# Reshaping a nanobody against a bacterial DRTGG domain-containing protein

A valine, set between a lysine and a proline in a loop, lay within the site where a nanobody met its target, a bacterial DRTGG domain-containing protein. Nothing was tested at the bench, so every structure and every change in binding is a model's prediction.

Target sequence: MSLTLAEIKVILNANVLTSKFDANTVIGMAYSADLMSDVLSFSQTDSLLITGLVDKTVVRTAHVANIKAIVFARGKVPNKDTVALADEKNIPLMITNFSKYESCGRLYEKGLRNSYDAK

Starting nanobody: DVQLVESGGGLVQPGGSLRLSCAASGRIDDLYITGWFRQAPGKEREFIGAILRDVDFTYYAVSEKGRFTISRDNSKNTLYLQMNSLRPEDTAVYYCAASQDGYDASDSEWYDYWGQGTLVTVSS

Folding the sequences together gives this model.
Amino acid sequence: MSLTLAEIKVILNANVLTSKFDANTVIGMAYSADLMSDVLSFSQTDSLLITGLVDKTVVRTAHVANIKAIVFARGKVPNKDTVALADEKNIPLMITNFSKYESCGRLYEKGLRNSYDAK
Amino acid sequence: DVQLVESGGGLVQPGGSLRLSCAASGRIDDLYITGWFRQAPGKEREFIGAILRDVDFTYYAVSEKGRFTISRDNSKNTLYLQMNSLRPEDTAVYYCAASQDGYDASDSEWYDYWGQGTLVTVSS
Repeated sequence: MSLTLAEIKVILNANVLTSKFDANTVIGMAYSADLMSDVLSFSQTDSLLITGLVDKTVVRTAHVANIKAIVFARGKVPNKDTVALADEKNIPLMITNFSKYESCGRLYEKGLRNSYDAK
Repeated sequence: DVQLVESGGGLVQPGGSLRLSCAASGRIDDLYITGWFRQAPGKEREFIGAILRDVDFTYYAVSEKGRFTISRDNSKNTLYLQMNSLRPEDTAVYYCAASQDGYDASDSEWYDYWGQGTLVTVSS
């Protein structure tokens, strides 16, 4: 099942950090990662990343990995340079007061599957 | 540089309300996040909440249960803390803090600028 960014924003009670934000963007999968190697390893087209990683590198990796959007979990606030890079790369960033676990759970309840499929 | 000045502290009865202000001056255009902390006698400094300058987003500590509201007036470069239903355990020195960077809004070590504090006493 897929969700739009507008729906995800409502589900996570999130705010948009980037100036570029296409609310109709369709997200097919979500996953969470707090190691940069996992961000890359588990990436898929149409995916949303939920993370506590706030370094500019997470945006750079998301761009290379074709991740469509990033949500920063409770208390994690990317700096201005990170937001600017995300705008440049057309990757919307959102921030939520929900923990990473609760954010994942809420999206999973709404049918958004993870992009990771362990074999 | 950035200067932060808190005001509005004082003595208030249990159940009362108080509004704190934090006026920012100096080189404030690059501020990214501003927040409130408090420190009761003999306790560690406690995060209350923070607000982003450029996005309408406020982050509150888990322990806050809707009694406190953070707002800002960017035209006056002022941050507010509205405190309602005050209790004796809310007695503390309240600090305004700001940073040009993000990372962890609840960690006082990420804040570069601090006010001198304003005392709030909740007592009958």

Numbering runs sequentially along each chain rather than by an antibody scheme. At the start, the binder's three recognition loops divided the site among them. CDR1 met target Val77, Pro78 and Lys80, CDR2 covered target Asn15, Leu17 and Ile95 to Asn97, and CDR3 ran along target Gly75 to Val77. Each round made swaps in the incumbent, the best binder so far.

## Round 1: Asp104Asn

Predicted affinity fell after Asp104Asn. In CDR3, Asp104 had formed a salt bridge with target Lys76. Asparagine has nearly the same shape but no charge, so the lost attraction was the likely cause, although the variant could not be placed reliably on the target. The starting design stayed.

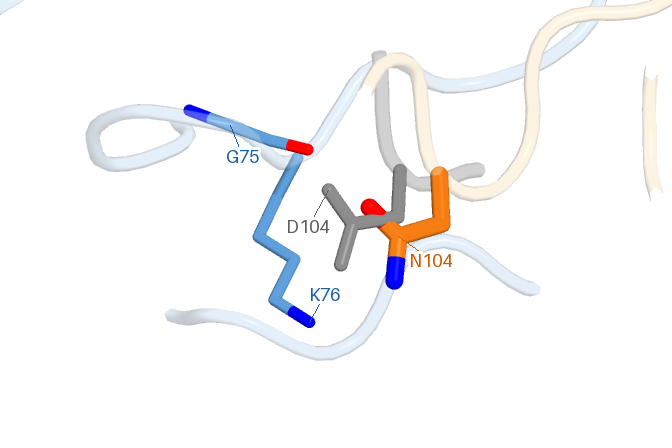
Asp104Asn, with the old side chain in gray, the new one in orange, and target Gly75 and Lys76 in blue. Each close-up shows one of several predicted models, with close polar atoms joined by dashes; the description keeps to bonds found in a majority of the models.

## Round 2: Phe57Ser and Gly102Val

Following Phe57Ser and Gly102Val, the binder was expected to hold less tightly. Phe57 in CDR2 had rested against target Asn15, Ile95, Thr96 and Asn97, while Gly102 in CDR3 grazed target Val77 and Asn79. Serine probably could not cover the ring's broad footprint, but with paired swaps and no dependable structure, the cause stayed uncertain. Both were dropped.

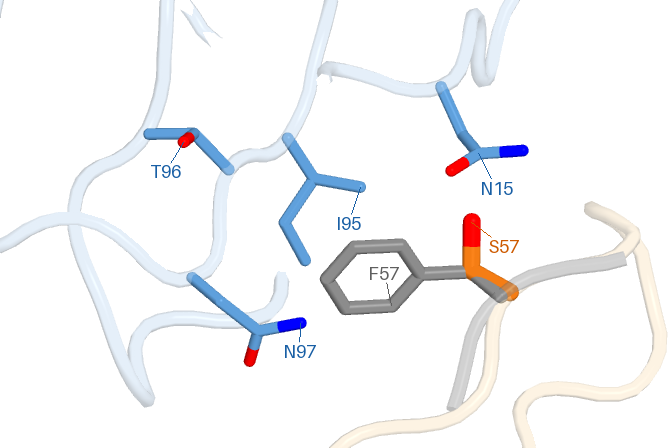
Phe57Ser, laid onto the earlier pose, beside target Asn15, Ile95, Thr96 and Asn97.

## Round 3: Asp101Asn and Ala105Leu

The Asp101Asn and Ala105Leu variant engaged the target more strongly in the model. Within CDR3, Leu105 kept alanine's backbone hydrogen bond to target Gly75 and added packing against that glycine and target Val77. Asn101, like the aspartate, only brushed target Asn79, to which binder Tyr103 gained a hydrogen bond. Burying more nonpolar surface plausibly helped, though neither swap was tried alone. Both entered the incumbent.

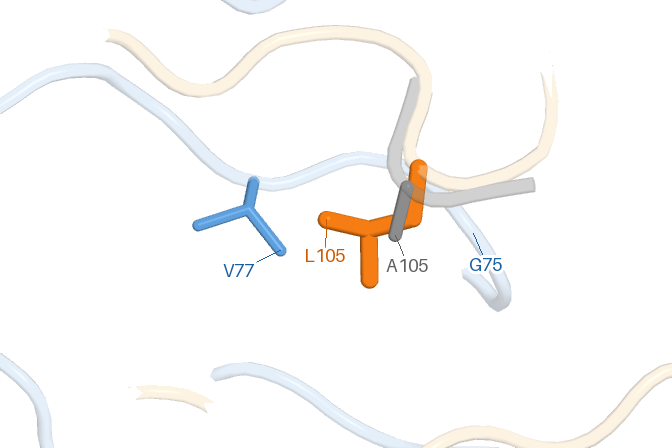
Ala105Leu beside target Gly75 and Val77.

## Round 4: Tyr32Phe and Tyr103Trp

Computed affinity declined after Tyr32Phe and Tyr103Trp. In CDR1, Phe32 still lay against target Val77, Asn79 and Lys80, but without a hydroxyl it lost the hydrogen bond to the backbone of target Pro78. In CDR3, Trp103 kept contact with target Val54 while giving up hydrogen bonds to target Val77 and Asn79. Aromatic bulk apparently did not make up for these polar contacts, and the pair was discarded.

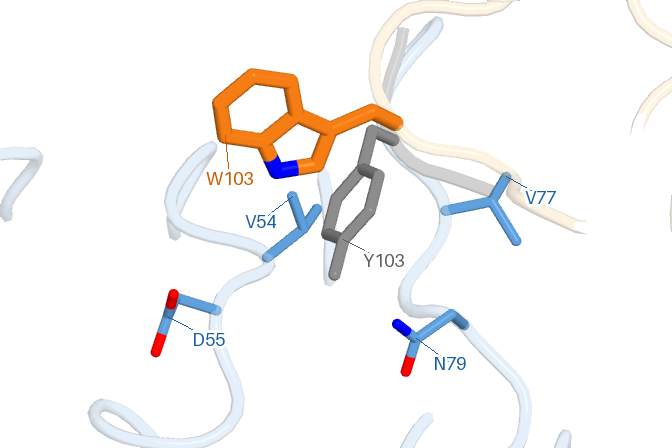
Tyr103Trp among target Val54, Asp55, Val77 and Asn79.

## Round 5: Asp56Gly, Tyr103Glu and Ser108Arg

With Asp56Gly, Tyr103Glu and Ser108Arg, tighter binding was predicted. Glu103 retained the contact with target Val54 and, unlike tryptophan, the backbone pairing with target Val77. It let go of target Asn79, against which binder Asn101 now settled. Gly56 in CDR2 lost a backbone hydrogen bond to target Asn15, and CDR3 position 108 made no lasting contact before or after. These changes did not readily explain the gain. All three swaps were carried forward.

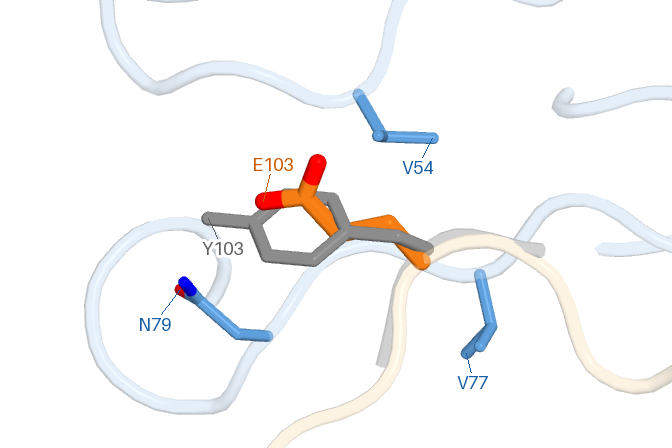
Tyr103Glu near target Val54, Val77 and Asn79.

## Round 6: Tyr32Ala and Phe57Ser

The Tyr32Ala and Phe57Ser variant's modelled engagement faded sharply. Binder Tyr32 had lain along target Val77 to Lys80, and binder Phe57 had covered target Asn15 and Ile95 to Asn97. Removing both rings probably stripped support from CDR1 and CDR2 at once, and no convincing bound arrangement emerged. The incumbent stood.

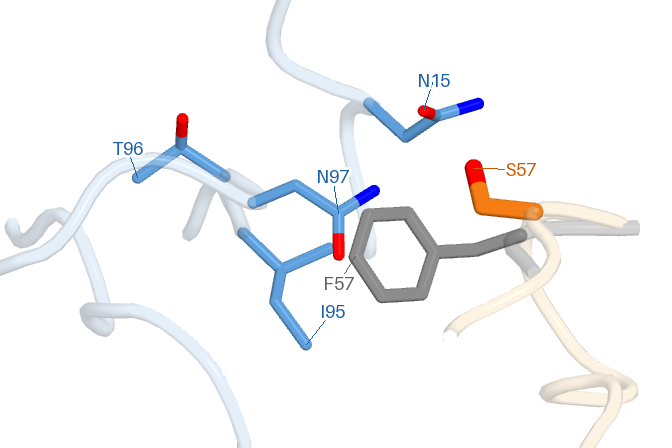
Phe57Ser, superimposed on the earlier pose, with target Asn15 and Ile95 to Asn97.

## Round 7: Leu31Gln, Val55Tyr and Gly102Trp

Predicted affinity dropped steeply after Leu31Gln, Val55Tyr and Gly102Trp. The original residues, one in each CDR, had made only glancing contacts: Leu31 with target Lys80, Val55 with target Asn15 to Leu17, and Gly102 with target Val77 to Asn79. Light contact need not mean spare room, and the large rings may have crowded the interface, but the variant's placement was too uncertain to tell. None was kept.

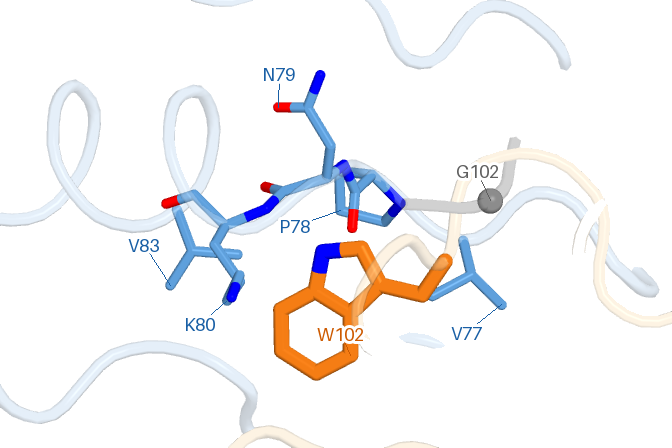
Gly102Trp alongside target Val77 to Lys80 and Val83.

## Round 8: Ile28Thr and Gly102Thr

Following Ile28Thr and Gly102Thr, the binder was expected to hold far more tightly. CDR1 position 28 stayed off the target, and Thr102 merely skimmed target Val77 to Asn79, as glycine had. The new contacts came from its neighbours: binder Gln100 formed a backbone hydrogen bond to target Lys80, binder Asn101 leaned on that lysine, and binder Glu103 met target Asn79. Threonine restricts the backbone more than glycine and may have steadied CDR3, though its share was not isolated. Both swaps were adopted.

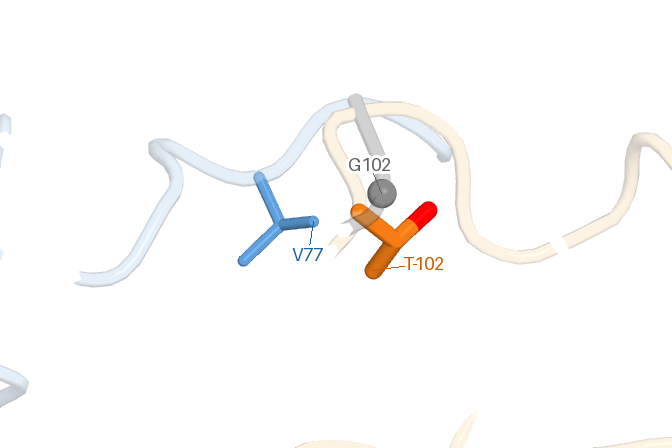
Gly102Thr next to target Val77.

## Round 9: Leu52Phe and Phe57Ile

The Leu52Phe and Phe57Ile variant's computed engagement weakened greatly. In CDR2, Leu52 had touched target Val77, and Phe57 had spanned target Asn15 and Ile95 to Asn97. Both positions stayed hydrophobic, yet the model found no trustworthy fit, suggesting that shape mattered at one or both. The incumbent was retained.

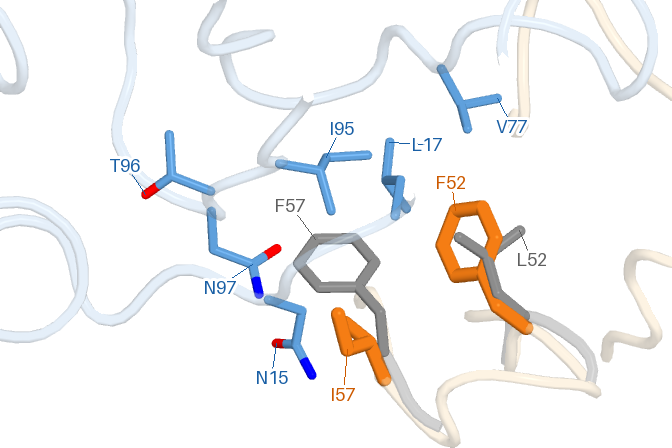
Phe57Ile and Leu52Phe, laid onto the earlier pose, with target Asn15, Leu17, Val77 and Ile95 to Asn97.

## Round 10: Ile33Ala and Thr34Met

Predicted affinity rose after Ile33Ala and Thr34Met. Neither CDR1 position made sustained contact with the target before or after, and binder Leu105 actually lost its packing against target Gly75 and Val77. The contacts therefore left the gain unexplained, although an adjustment within the nanobody was possible. Both swaps joined the incumbent.

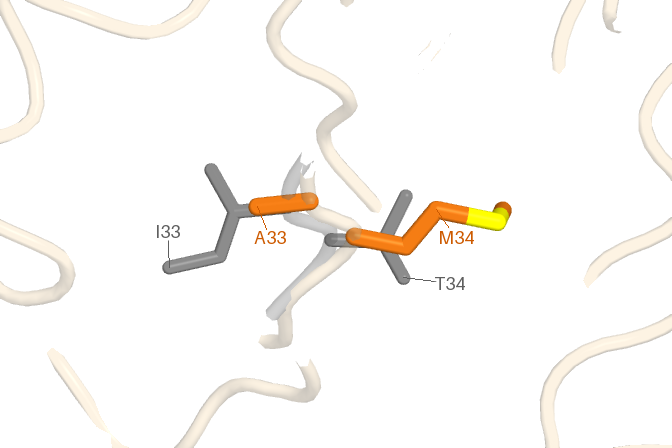
Ile33Ala and Thr34Met, with no target residue near enough to draw.

## Round 11: Asp30His, Phe57Ser and Thr58Gly

With Asp30His, Phe57Ser and Thr58Gly, much looser binding was predicted. His30 in CDR1 and Gly58 in CDR2 preserved backbone hydrogen bonds to target Lys80 and Asn97, respectively. Ser57 traded the ring's broad packing for a hydrogen bond to target Asn15. Binder Leu52 and Val55 also slipped off target Val77 and Leu17, although binder Glu103 and Leu105 regained contacts with that valine. A loosened CDR2 seemed the likeliest explanation, and the swaps were rejected.

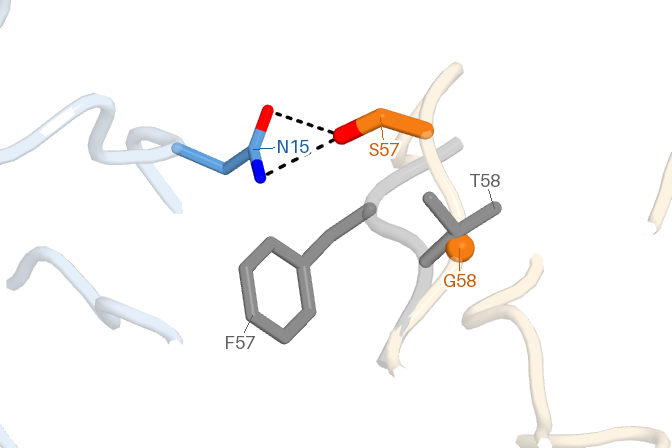
Phe57Ser and Thr58Gly near target Asn15, with the old binder laid onto the new pose.

## Round 12: Trp110Gln

The Trp110Gln variant's engagement intensified in the model. Neither side chain at this CDR3 position had a persistent target contact, so the effect was presumably indirect. Binder Glu103 recovered its backbone pairing with target Val77, and binder Leu105 its packing there. Meanwhile, binder Leu52 and Tyr59 eased off target Val77 and Gly75, and Glu103 lost a hydrogen bond to target Asn79. The swap was kept.

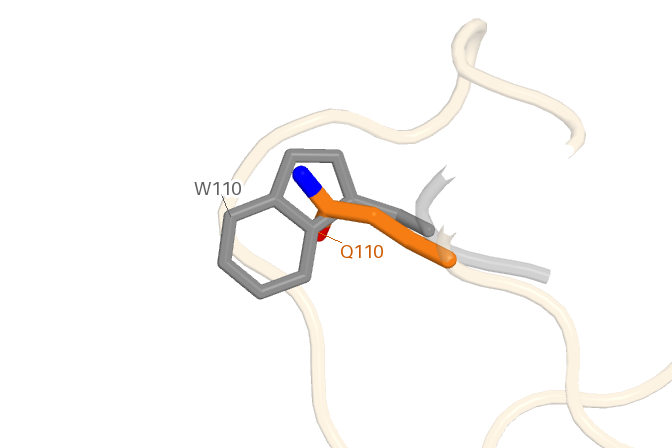
Trp110Gln, with no target residue close enough to appear.

## Round 13: Asp30Glu and Leu31Glu

Computed affinity was reduced after Asp30Glu and Leu31Glu. In CDR1, Glu30 kept the backbone hydrogen bond to target Lys80, and position 31 remained out of contact, so the added negative charge brought no salt bridge. Farther away, binder Tyr60 lost a backbone hydrogen bond to target Arg74, while binder Glu103 gained a hydrogen bond to target Asn79. The local contacts offered no clear cause. Neither swap was retained.

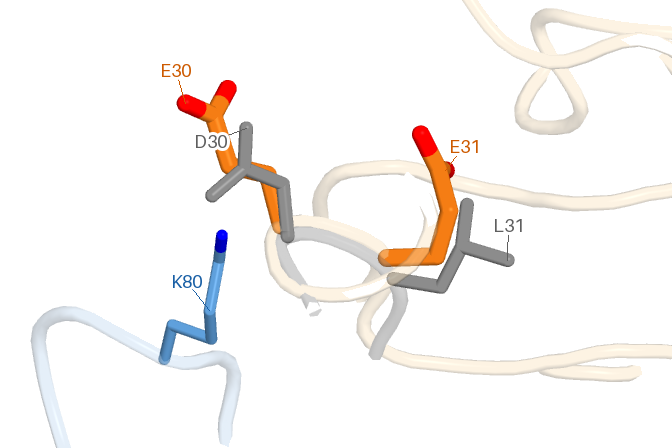
Asp30Glu and Leu31Glu beside target Lys80.

## Round 14: Tyr32Asn and Leu52Phe

Following Tyr32Asn and Leu52Phe, the binder was expected to hold far less tightly. Tyr32 had bonded to the backbone of target Pro78 and lain against target Asn79 and Lys80, while Leu52 by now only grazed target Leu17. Asparagine may have been too short, or phenylalanine too bulky, but no reliable complex was available to settle it. The incumbent remained.

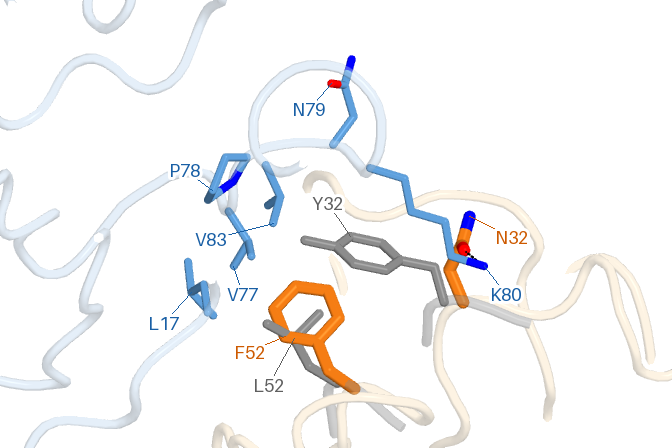
Tyr32Asn and Leu52Phe with target Leu17, Val77 to Lys80 and Val83.

## Round 15: Val55Ile and Leu105His

The Val55Ile and Leu105His variant's predicted engagement fell off sharply. In CDR2, Ile55 still met target Leu17 but lost valine's backbone hydrogen bond to target Asn15. In CDR3, His105 stayed against target Val77, putting a polar ring on a nonpolar side chain. Either change could have been costly, and both were set aside.

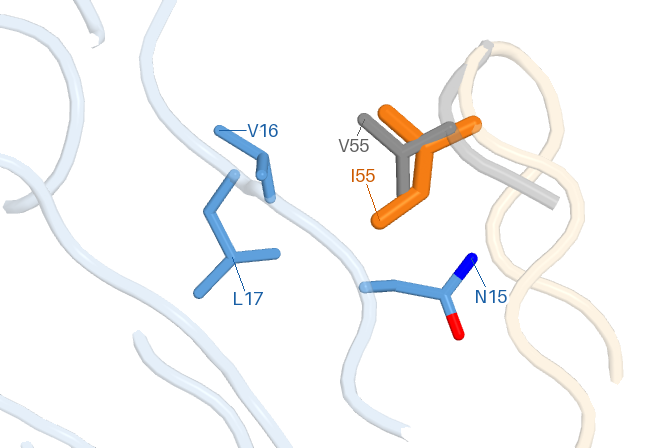
Val55Ile near target Asn15, Val16 and Leu17.

## Round 16: Tyr32His and Leu105Ile

Modelled affinity was much lower after Tyr32His and Leu105Ile. His32 reproduced tyrosine's contacts with target Pro78 to Lys80, but Ile105, which branches closer to the backbone than leucine, scarcely reached target Gly75 and Val77. Binder Gln100 lost its bond to target Lys80, and binder Asn101 lost its packing there and its bond to target Asp81. Fresh contacts from binder Leu52 to target Val77, and from binder Tyr59 to target Arg74 and Gly75, apparently did not offset the loosening of CDR3. The incumbent held.

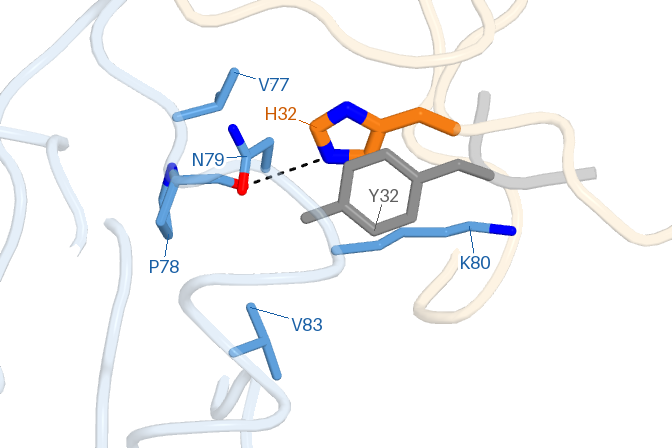
Tyr32His beside target Val77 to Lys80 and Val83.

## The resulting nanobody

The best design was the incumbent from round 12, predicted to bind far better than the start and with a confidently modelled interface. It carried Ile28Thr, Ile33Ala, Thr34Met, Asp56Gly, Asp101Asn, Gly102Thr, Tyr103Glu, Ala105Leu, Ser108Arg and Trp110Gln.

Final sequence: DVQLVESGGGLVQPGGSLRLSCAASGRTDDLYAMGWFRQAPGKEREFIGAILRDVGFTYYAVSEKGRFTISRDNSKNTLYLQMNSLRPEDTAVYYCAASQNTEDLSDREQYDYWGQGTLVTVSS

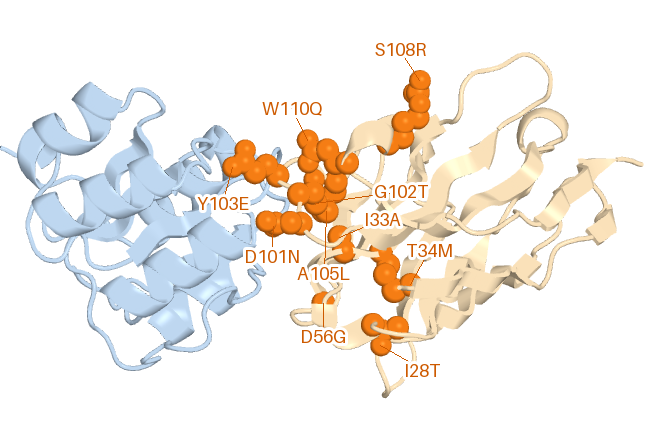
The whole final complex, with the target in pale blue, the binder in pale orange, and side chains that differ from the start as orange spheres.

## What this target wants from a binder

The predictions favored aromatic anchors on the binder: Phe57 across target Asn15 and Ile95 to Asn97, and Tyr32 against target Asn79 and Lys80, with its hydroxyl reaching the backbone of target Pro78. Every variant that replaced either fared worse, though always alongside other swaps. Backbone hydrogen bonds from binder Asp30, Val55, Thr58 and Tyr60 supported them.

In CDR3, the predictions favored modest polar residues along target Val77 to Asp81. Binder Gln100 and Asn101 met the start of the target's helix, Thr102 sat beside them, and Glu103 paired with the backbone of target Val77, while nonpolar Leu105 covered that valine. Some gains came from positions outside the interface, as the lone Trp110Gln swap showed.

The predictions argued against neutralizing binder Asp104, although its starting salt bridge was not among the final contacts. They also disfavored combinations that put large rings at binder positions 52, 55 or 102, glutamates at 30 and 31, or histidine or isoleucine at 105. Even chemically similar replacements often lowered predicted affinity, so this site appeared to select for exact shape and well-placed hydrogen bonds.